The site on this target, a YqcC-like domain-containing protein from Halomonadaceae, poses a mixed chemical problem. Small nonpolar helix residues lie among charged side chains, and the neighboring loops present prolines, acidic groups and bare backbone, so a binder must cover nonpolar surface while satisfying the polar groups it buries.

Target: MNQRTRLSDALTRLEAAMRAADIWGQPTPSPQAFASLEPFALDSMEMAQWLRFVFVARLRTMLASAQPLPQGSSVAAAAEVYLPQMSMGARLPVIEVLREIDLILNDEDGTPALH

Starting antibody Fv: VH: QVQLQQSDAELVKPGASVKISCKASGYTFTAFNMHWVKQKPEQGLEWIGYINPYYDLTKYNEKFKGKATLTADKSSSTAYMQLNSLTSEDSAVYFCKMQRFDYWGQGTTLTVSS VL: DIVMTQSQKFMSTSLGNRVSVTCKASQNIYGYLAWFQQKPGQSPKTLIYSASYRASGVPDRFTGSGSGTDFTLTINNVQSEDLAEYFCQQHYLLPWTFGGGTKLEIK

Co-folded model of the target and the binder:
Amino acid sequence: MNQRTRLSDALTRLEAAMRAADIWGQPTPSPQAFASLEPFALDSMEMAQWLRFVFVARLRTMLASAQPLPQGSSVAAAAEVYLPQMSMGARLPVIEVLREIDLILNDEDGTPALH
Amino acid sequence: QVQLQQSDAELVKPGASVKISCKASGYTFTAFNMHWVKQKPEQGLEWIGYINPYYDLTKYNEKFKGKATLTADKSSSTAYMQLNSLTSEDSAVYFCKMQRFDYWGQGTTLTVSS
Amino acid sequence: DIVMTQSQKFMSTSLGNRVSVTCKASQNIYGYLAWFQQKPGQSPKTLIYSASYRASGVPDRFTGSGSGTDFTLTINNVQSEDLAEYFCQQHYLLPWTFGGGTKLEIK
């Protein structure tokens, strides 16, 4: 499977894992929050909001428009620090899919990572 | 405040090895790739590679494969670059740079002299 | 590798003037271009990323423009502290590659 197909499948599983962890249902961030220059926009939105409305949304837009995919970073590492406290059974599936996505984006040539 | 503090200047002989450090503070070290850049006055800037400290993954510019080895120590939030089999062509200023934001180390000057 | 070309190695201007530094990519890099300022003895400082976005703390007199292969850094109302070398860098594909630099002198 190519990088784009692997990423599309992984994003579907990330959404499913976030729904199972009851963290997908997030309020839409304010327009001002999307202008944050801080890593993961942590000065202006929650990590789960960033994952849904910035990370997943942007990657799906790039996949739909055939734009170059961004070079990966360690979103899973950030999620380990900034996701709200929850049971291991709920948390680990989200982190595992994020690790998969990180590796998909780091295995191929690409643009610099999303901010 | 994000800071990248590099080790001191080095004067070494041809054929030796050197290990340059880059200590990070003020952010989650494992969340971002750490890049390394070489600068020579007449040849400009060259990208050497990066390390992902969370996965211990590295990617190298083909020109520097075999010359540079990138490592990271998560417990001290420190990235390292080892340069092997040094020649005068390796004399340069070397920078570490955090991937997603405007943070550069102060640079480490390496002089390779016989 | 993507070759980045800055055709002007040196530029000279006076305080208050407007200058433009150009950069050309050997292939389409869309908008994935950064501009750096480097003063003697210092590390580079990012001025512009993604062609037109100013980095935090960069004065409004620095603007970036262009897409595809042709890019411009414009410095309005040049100040004495703008004495520096300016580099472009593509961040579209690895390996990252840099332009040869443009040294700005202020008379």

All structures and binding outcomes described here are computational predictions, not measurements. Residues are numbered sequentially along each chain, without an antibody numbering scheme. Each variant is built on the running best, initially the starting design, and its edits are kept only if it ranks better.

The first variant is heavy-chain Ala31→Met + Phe32→His, in CDR-H1. Ala31 lies against target Phe40 and Ala78 and shares a backbone hydrogen bond with Ser74, while Phe32 meets target Pro39 and Phe40. The variant ranks worse. No reliable pose emerges; added length at 31 or polarity at 32 may suit this nonpolar patch poorly.

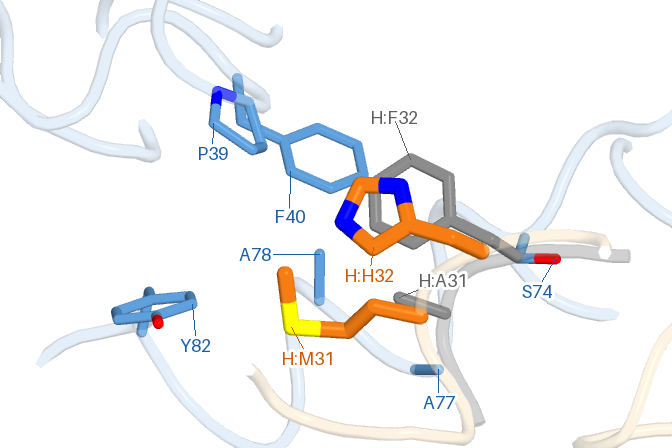
Heavy-chain Ala31→Met + Phe32→His near target Pro39, Phe40 and Ala78, with old side chains gray, new ones orange and target residues blue. The close-ups each come from a single predicted structure, whose polar contacts are dashed; the description keeps to bonds found in a majority of the models.

Light-chain Ser56→Arg changes a CDR-L2 residue that has no consistent target contact. The edit is expected to enhance affinity and is carried forward. Arg56 rests on target Leu37 and forms a salt bridge with Glu38, probably because its long, cationic side chain spans a gap that serine does not.

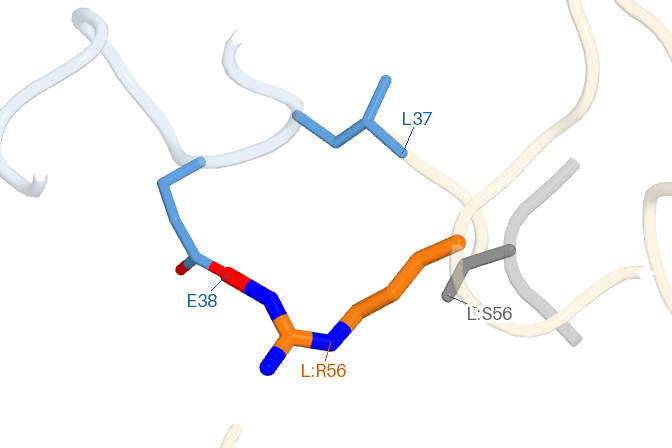
Light-chain Ser56→Arg with target Leu37 and Glu38.

Heavy-chain Asn33→Tyr replaces a CDR-H1 residue that grazes target Gln71 and Gly72. This variant ranks far worse. It cannot be placed with confidence, which suggests that a rigid aromatic ring fits poorly so near the target loop.

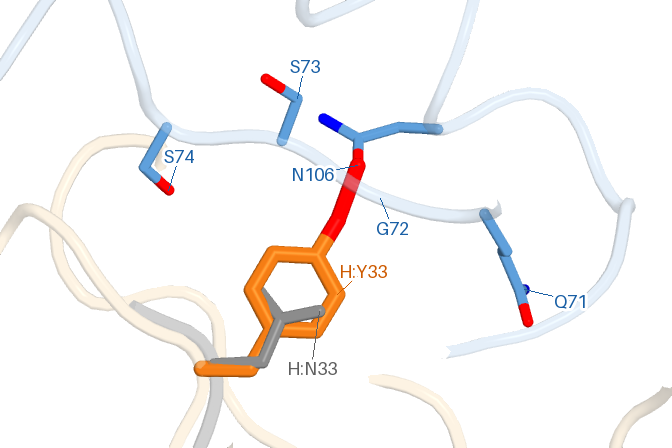
Heavy-chain Asn33→Tyr beside target Gln71 through Ser74.

Heavy-chain Ala31→His alters the alanine that contacts target Phe40 and bonds to the Ser74 backbone. The edit is computed to be strongly unfavorable. The complex is left uncertain, plausibly because imidazole is too bulky or too polar for the space beside target Phe40.

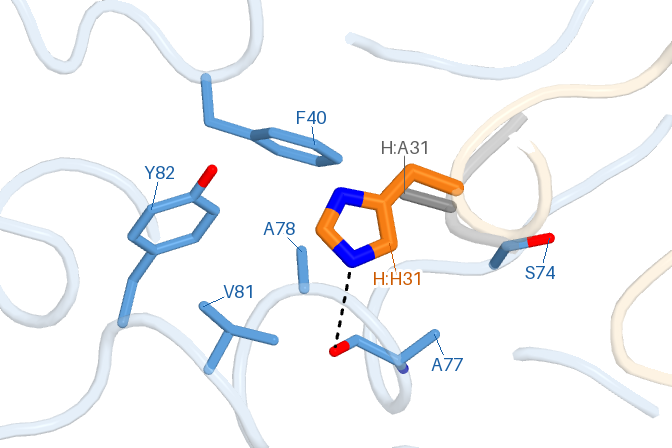
Heavy-chain Ala31→His among target Phe40, Ser74, Ala78 and Val81.

The next variant combines heavy-chain Tyr50→Leu + Arg100→Ile with light-chain Leu94→Phe. Tyr50 packs against and hydrogen-bonds to target Gln71, Arg100 bonds to the backbone of target Leu114, and Leu94 brushes target Gln71. The combination ranks far worse. No dependable pose results; removing hydrogen-bonding side chains is a possible cause, but no edit can be singled out.

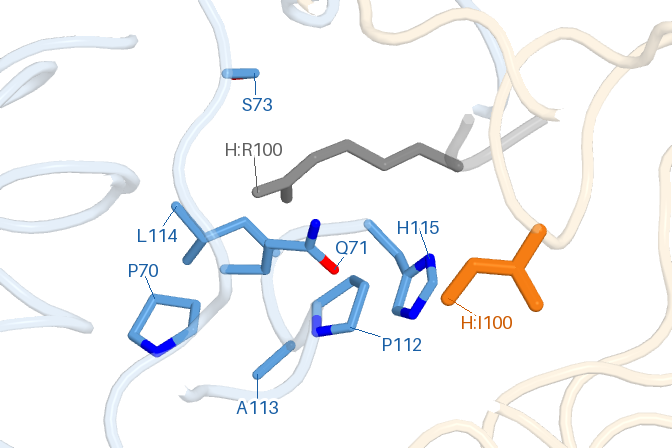
Heavy-chain Arg100→Ile, superposed on the earlier pose, near target Pro112 through His115.

Light-chain His91→Gln + Leu94→Asn edits CDR-L3, where His91 skims target Thr111 and Pro112 and Leu94 skims target Gln71. The pair is expected to reduce affinity. The binder shifts, leaving Gln91 just touching target Gln71 and Asn94 just touching target Glu108. Heavy-chain Asn33 and Gln99 gain bonds to the target backbone, but heavy-chain Tyr50 releases target Gln71 and light-chain Tyr49 releases target His115, apparently a poor exchange.

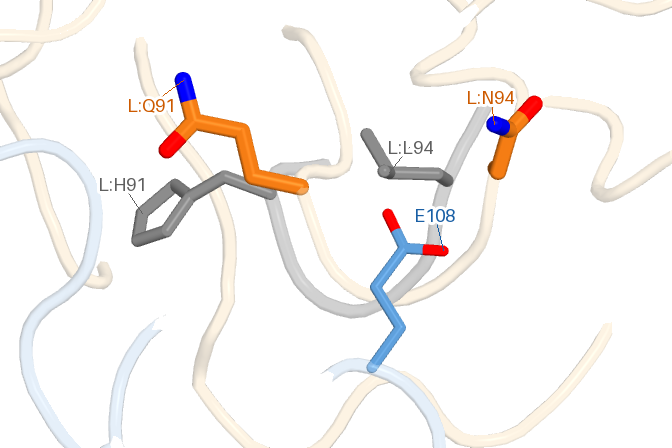
Light-chain His91→Gln + Leu94→Asn near target Glu108, with the earlier binder superposed on the variant's pose.

In heavy-chain Tyr55→Phe + Phe101→Tyr, one ring loses a hydroxyl and another gains one. Tyr55, in CDR-H2, hydrogen-bonds to target Asp102 and contacts Leu103; Phe101, in CDR-H3, covers target Leu37, Glu38 and Pro39. The variant ranks far worse. Its placement is unreliable, and either losing the bond to the carboxylate or burying a new hydroxyl could be responsible.

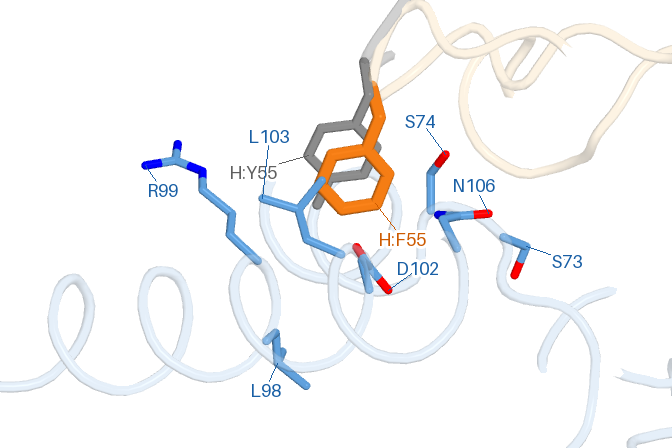
Heavy-chain Tyr55→Phe, superposed on the earlier pose, with target Arg99, Asp102 and Leu103.

Heavy-chain Leu57→Ile + Gln99→Glu with light-chain Leu94→Asn changes residues in marginal contact: Leu57 with target Leu103 and Asn106, Gln99 with target Gln71 through Ser73 and Pro112, and Leu94 with target Gln71. The set is computed to be favorable and becomes the running best. Ile57 settles against target Asn106, and heavy-chain Asn52 gains a bond to the target Ser73 backbone, while Glu99 stays marginal and Asn94 has no regular partner. Better seating of CDR-H2 may explain the gain, although the edits are not separated.

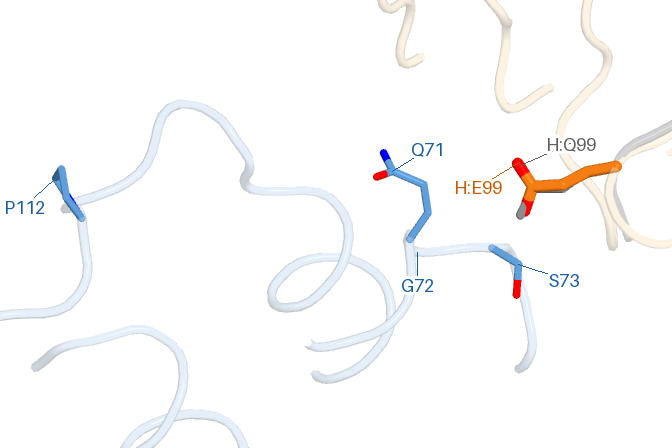
Heavy-chain Gln99→Glu with target Gln71, Gly72, Ser73 and Pro112.

Heavy-chain Ala31→Gly + Lys59→Arg removes the methyl group against target Phe40 and replaces a lysine bonded to the target Asn106 backbone. It is expected to reduce affinity sharply. No clear binding mode is found. Glycine may sacrifice packing and loosen CDR-H1, though the arginine could also contribute.

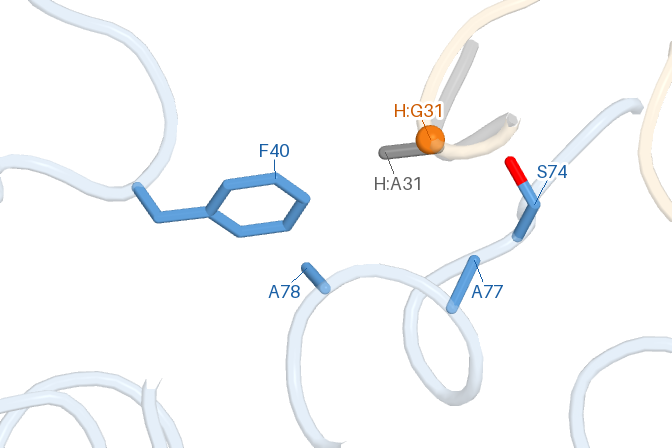
Heavy-chain Ala31→Gly with target Phe40, Ser74, Ala77 and Ala78.

Heavy-chain Ala31→Val + Asn52→Ile changes the same alanine and a CDR-H2 asparagine that hydrogen-bonds to target Ser74 and the Ser73 backbone. The variant ranks better, and both edits are kept. Val31 contacts target Phe40, Ala78 and Val81 and retains a backbone bond to Ser74, while Ile52 and heavy-chain Tyr50 lie against target Gly72. The added nonpolar packing seems to outweigh the hydrogen bonds lost from heavy-chain Asn52, Thr28 and Thr30.

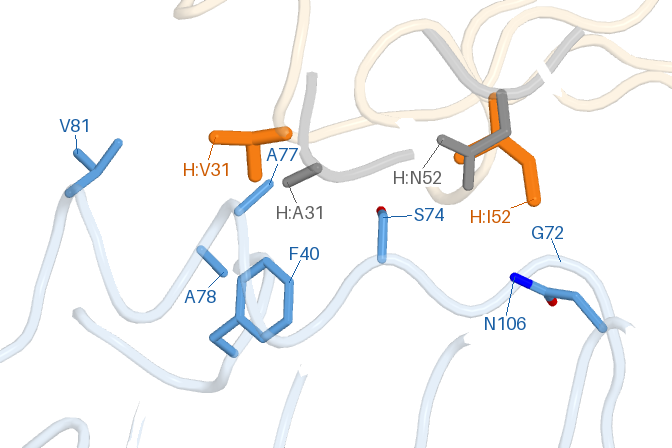
Heavy-chain Ala31→Val + Asn52→Ile with target Phe40, Gly72, Ser74, Ala78 and Val81.

Next comes heavy-chain Tyr54→Met + Phe101→Tyr. Tyr54 lies across target helix residues Ala76, Ala77 and Glu80 and hydrogen-bonds to Glu80 and Arg99; Phe101 rests on target Pro39. The pair is computed to be highly unfavorable and yields no trustworthy pose. Methionine cannot reproduce the tyrosine's hydrogen bonds, but Phe101→Tyr, shared with an earlier poorly ranked variant, is also suspect.

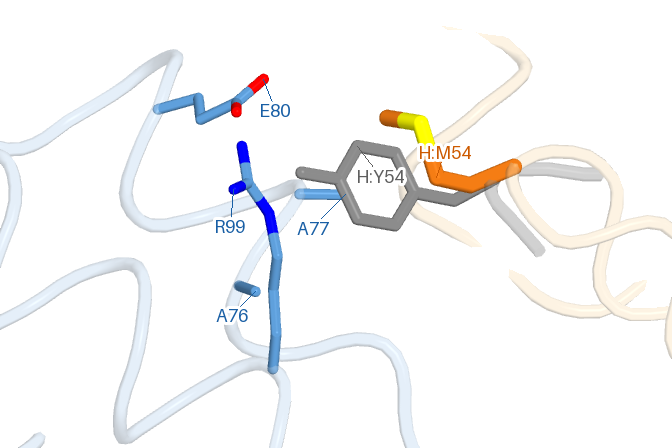
Heavy-chain Tyr54→Met, superposed on the earlier pose, with target Ala76, Ala77, Glu80 and Arg99.

Another variant joins heavy-chain Asn33→Ser + Lys59→Glu to light-chain Tyr32→Thr. Asn33 bonds to the target Gly72 backbone, Lys59 grazes target Gln71, Asn106, Glu108 and Asp109, and Tyr32 grazes target Met62 and Gln67. It ranks far worse. The binder adopts a different pose, with Thr32 on target Ala16 and Ala20, Ser33 just reaching target Arg52, and Glu59 unengaged. Repulsion between Glu59 and the target's acidic loop is one possible cause.

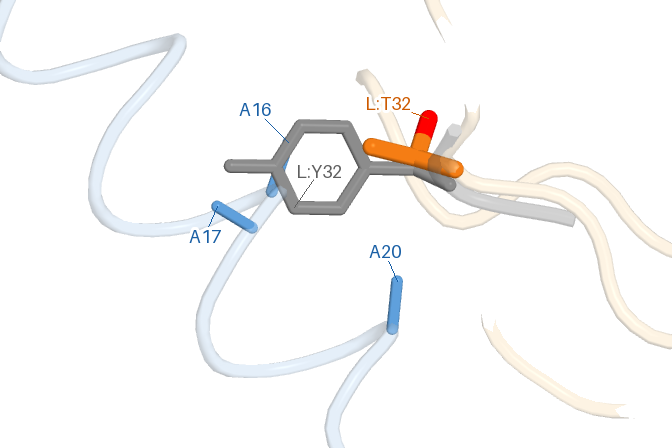
Light-chain Tyr32→Thr near target Ala16, Ala17 and Ala20, with the earlier binder superposed on the variant's pose.

Heavy-chain Glu99→Tyr + light-chain Arg56→Ser replaces a glutamate that brushes target Gly72 and the arginine paired with target Glu38. Predicted affinity is essentially unchanged, so the running best stands. Tyr99 contacts target Pro112, Ser56 contacts target Leu37, and heavy-chain Arg100 bonds to the target His115 backbone. These contacts may offset the missing salt bridge.

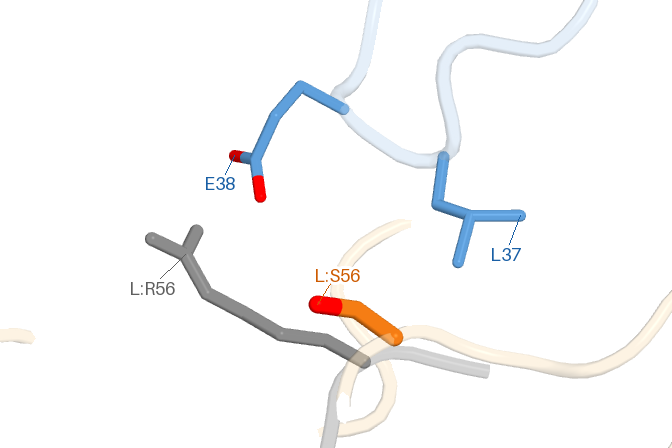
Light-chain Arg56→Ser with target Leu37 and Glu38.

Heavy-chain Tyr55→Asn exchanges the ring that lies on target Arg99, Asp102 and Leu103 and hydrogen-bonds to Asp102. The edit is expected to reduce affinity greatly. Asn55 keeps only a faint contact with target Leu103, suggesting that polarity is insufficient here without the reach and surface of tyrosine.

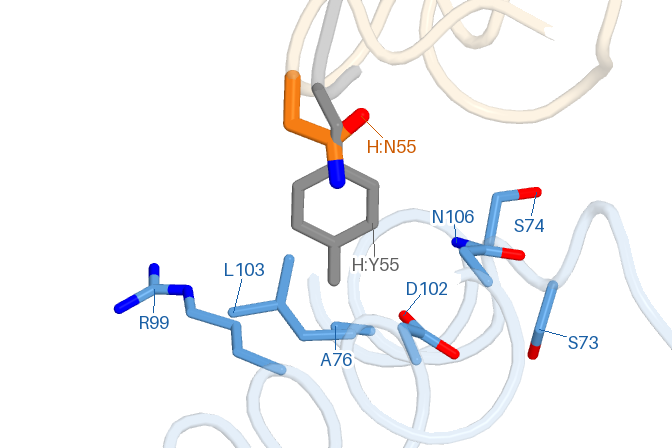
Heavy-chain Tyr55→Asn with target Arg99, Asp102 and Leu103.

Heavy-chain Asn33→Arg + light-chain Arg56→Ser alters the residues bonded to the target Gly72 backbone and to target Glu38, respectively. The variant ranks worse. Arg33 bonds to the target Gln71 backbone and lies against Gly72, Ser56 makes no lasting contact, and heavy-chain Val31 trades target Val81 for Ala77. Here the new contacts apparently do not compensate for those removed.

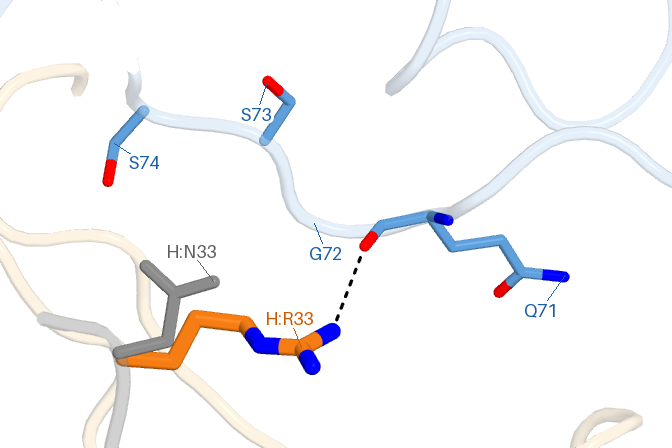
Heavy-chain Asn33→Arg beside target Gln71 through Ser74.

Light-chain Tyr32→Thr + Tyr92→Ala replaces a CDR-L1 ring that skims target Met62 and Gln67 and a CDR-L3 ring resting on target Pro68. The pair is computed to be very unfavorable. With no well-defined pose the cause is uncertain, but the rings may supply packing against proline or support the binder's own loops.

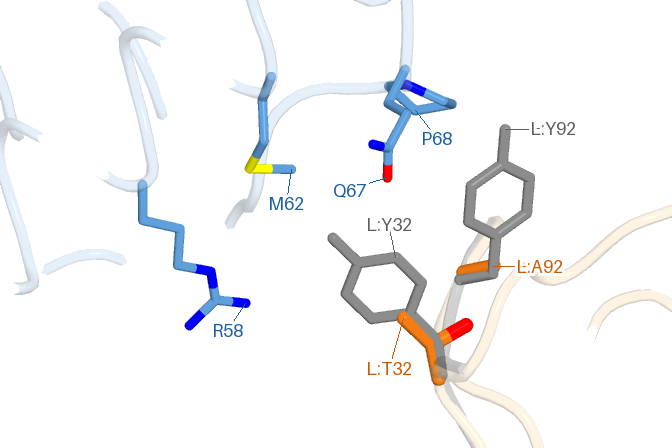
Light-chain Tyr32→Thr + Tyr92→Ala, superposed on the earlier pose, with target Met62, Gln67 and Pro68.

Heavy-chain Tyr55→Thr + light-chain Arg54→Leu changes the tyrosine on target Arg99, Asp102 and Leu103 and an arginine at the edge of target Leu37. The variant ranks far worse. Leu54 remains marginal, Thr55 has no stable contact, and heavy-chain Val31 loses its bond to target Ser74. Given the result for Tyr55→Asn alone, the missing tyrosine is the likelier cause.

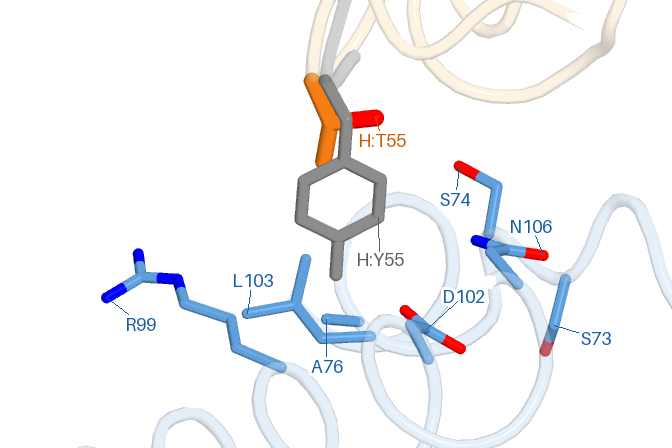
Heavy-chain Tyr55→Thr with target Ser74, Arg99, Asp102 and Leu103.

Heavy-chain Ile57→Ser + light-chain His91→Gln replaces an isoleucine that now only grazes target Leu103 and Asn106 and a histidine without consistent contact. The pair is expected to enhance affinity and is retained. Ser57 is unengaged, Gln91 meets target Pro112, heavy-chain Tyr55 gains target Ser74, and heavy-chain Lys59 bonds to the target Glu108 backbone, although heavy-chain Val31 leaves target Val81. Because His91→Gln also appears in a worse-ranked variant, any benefit from it probably depends on context.

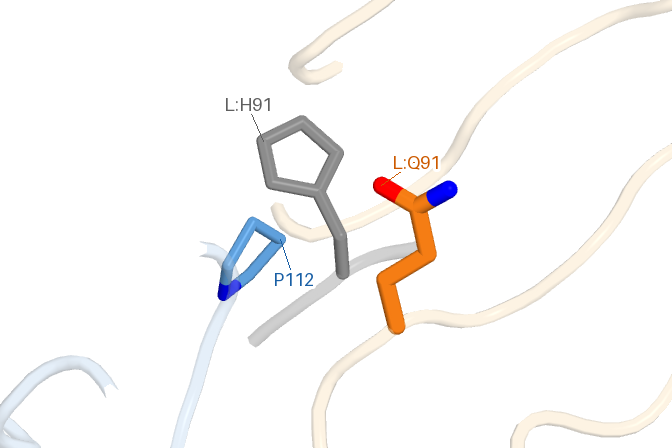
Light-chain His91→Gln with target Pro112.

This last variant is the overall best, ranking far better than the start, with a confidently modelled interface. It carries heavy-chain Ala31→Val + Asn52→Ile + Leu57→Ser + Gln99→Glu and light-chain Ser56→Arg + His91→Gln + Leu94→Asn.

Final design: VH: QVQLQQSDAELVKPGASVKISCKASGYTFTVFNMHWVKQKPEQGLEWIGYIIPYYDSTKYNEKFKGKATLTADKSSSTAYMQLNSLTSEDSAVYFCKMERFDYWGQGTTLTVSS VL: DIVMTQSQKFMSTSLGNRVSVTCKASQNIYGYLAWFQQKPGQSPKTLIYSASYRARGVPDRFTGSGSGTDFTLTINNVQSEDLAEYFCQQQYLNPWTFGGGTKLEIK

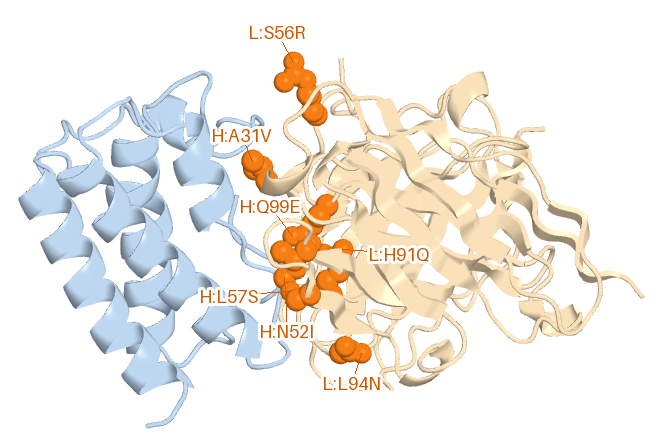
The final complex, with the target pale blue, the binder pale orange and side chains that differ from the start as orange spheres.

The predictions favor an interface carried largely by CDR-H1 and CDR-H2. Heavy-chain Tyr54 and Tyr55 combine ring packing on the target helices with hydrogen bonds to target Glu80, Arg99 and Asp102, the evidence being clearest for Tyr55. The patch around target Pro39 and Phe40 suits a compact nonpolar residue at heavy-chain 31, with phenylalanines at 32 and 101. Target Gln71 and Gly72 are met by heavy-chain Asn33, Tyr50 and Ile52, which mix hydrogen bonding with nonpolar cover.

At the edges, the predictions favor cations facing acids: light-chain Arg56 at target Glu38, the only gain traced to a single edit, and heavy-chain Lys59 at target Asp109. Light-chain Tyr32, Gln91 and Tyr92 cover target prolines. The clearest choices to avoid are histidine at heavy-chain 31, tyrosine at 33 and a short side chain at 55. Evidence from combined edits also cautions against glycine or methionine at heavy-chain 31, an acid at 59, tyrosine at 101, and removing the rings at light-chain 32 and 92.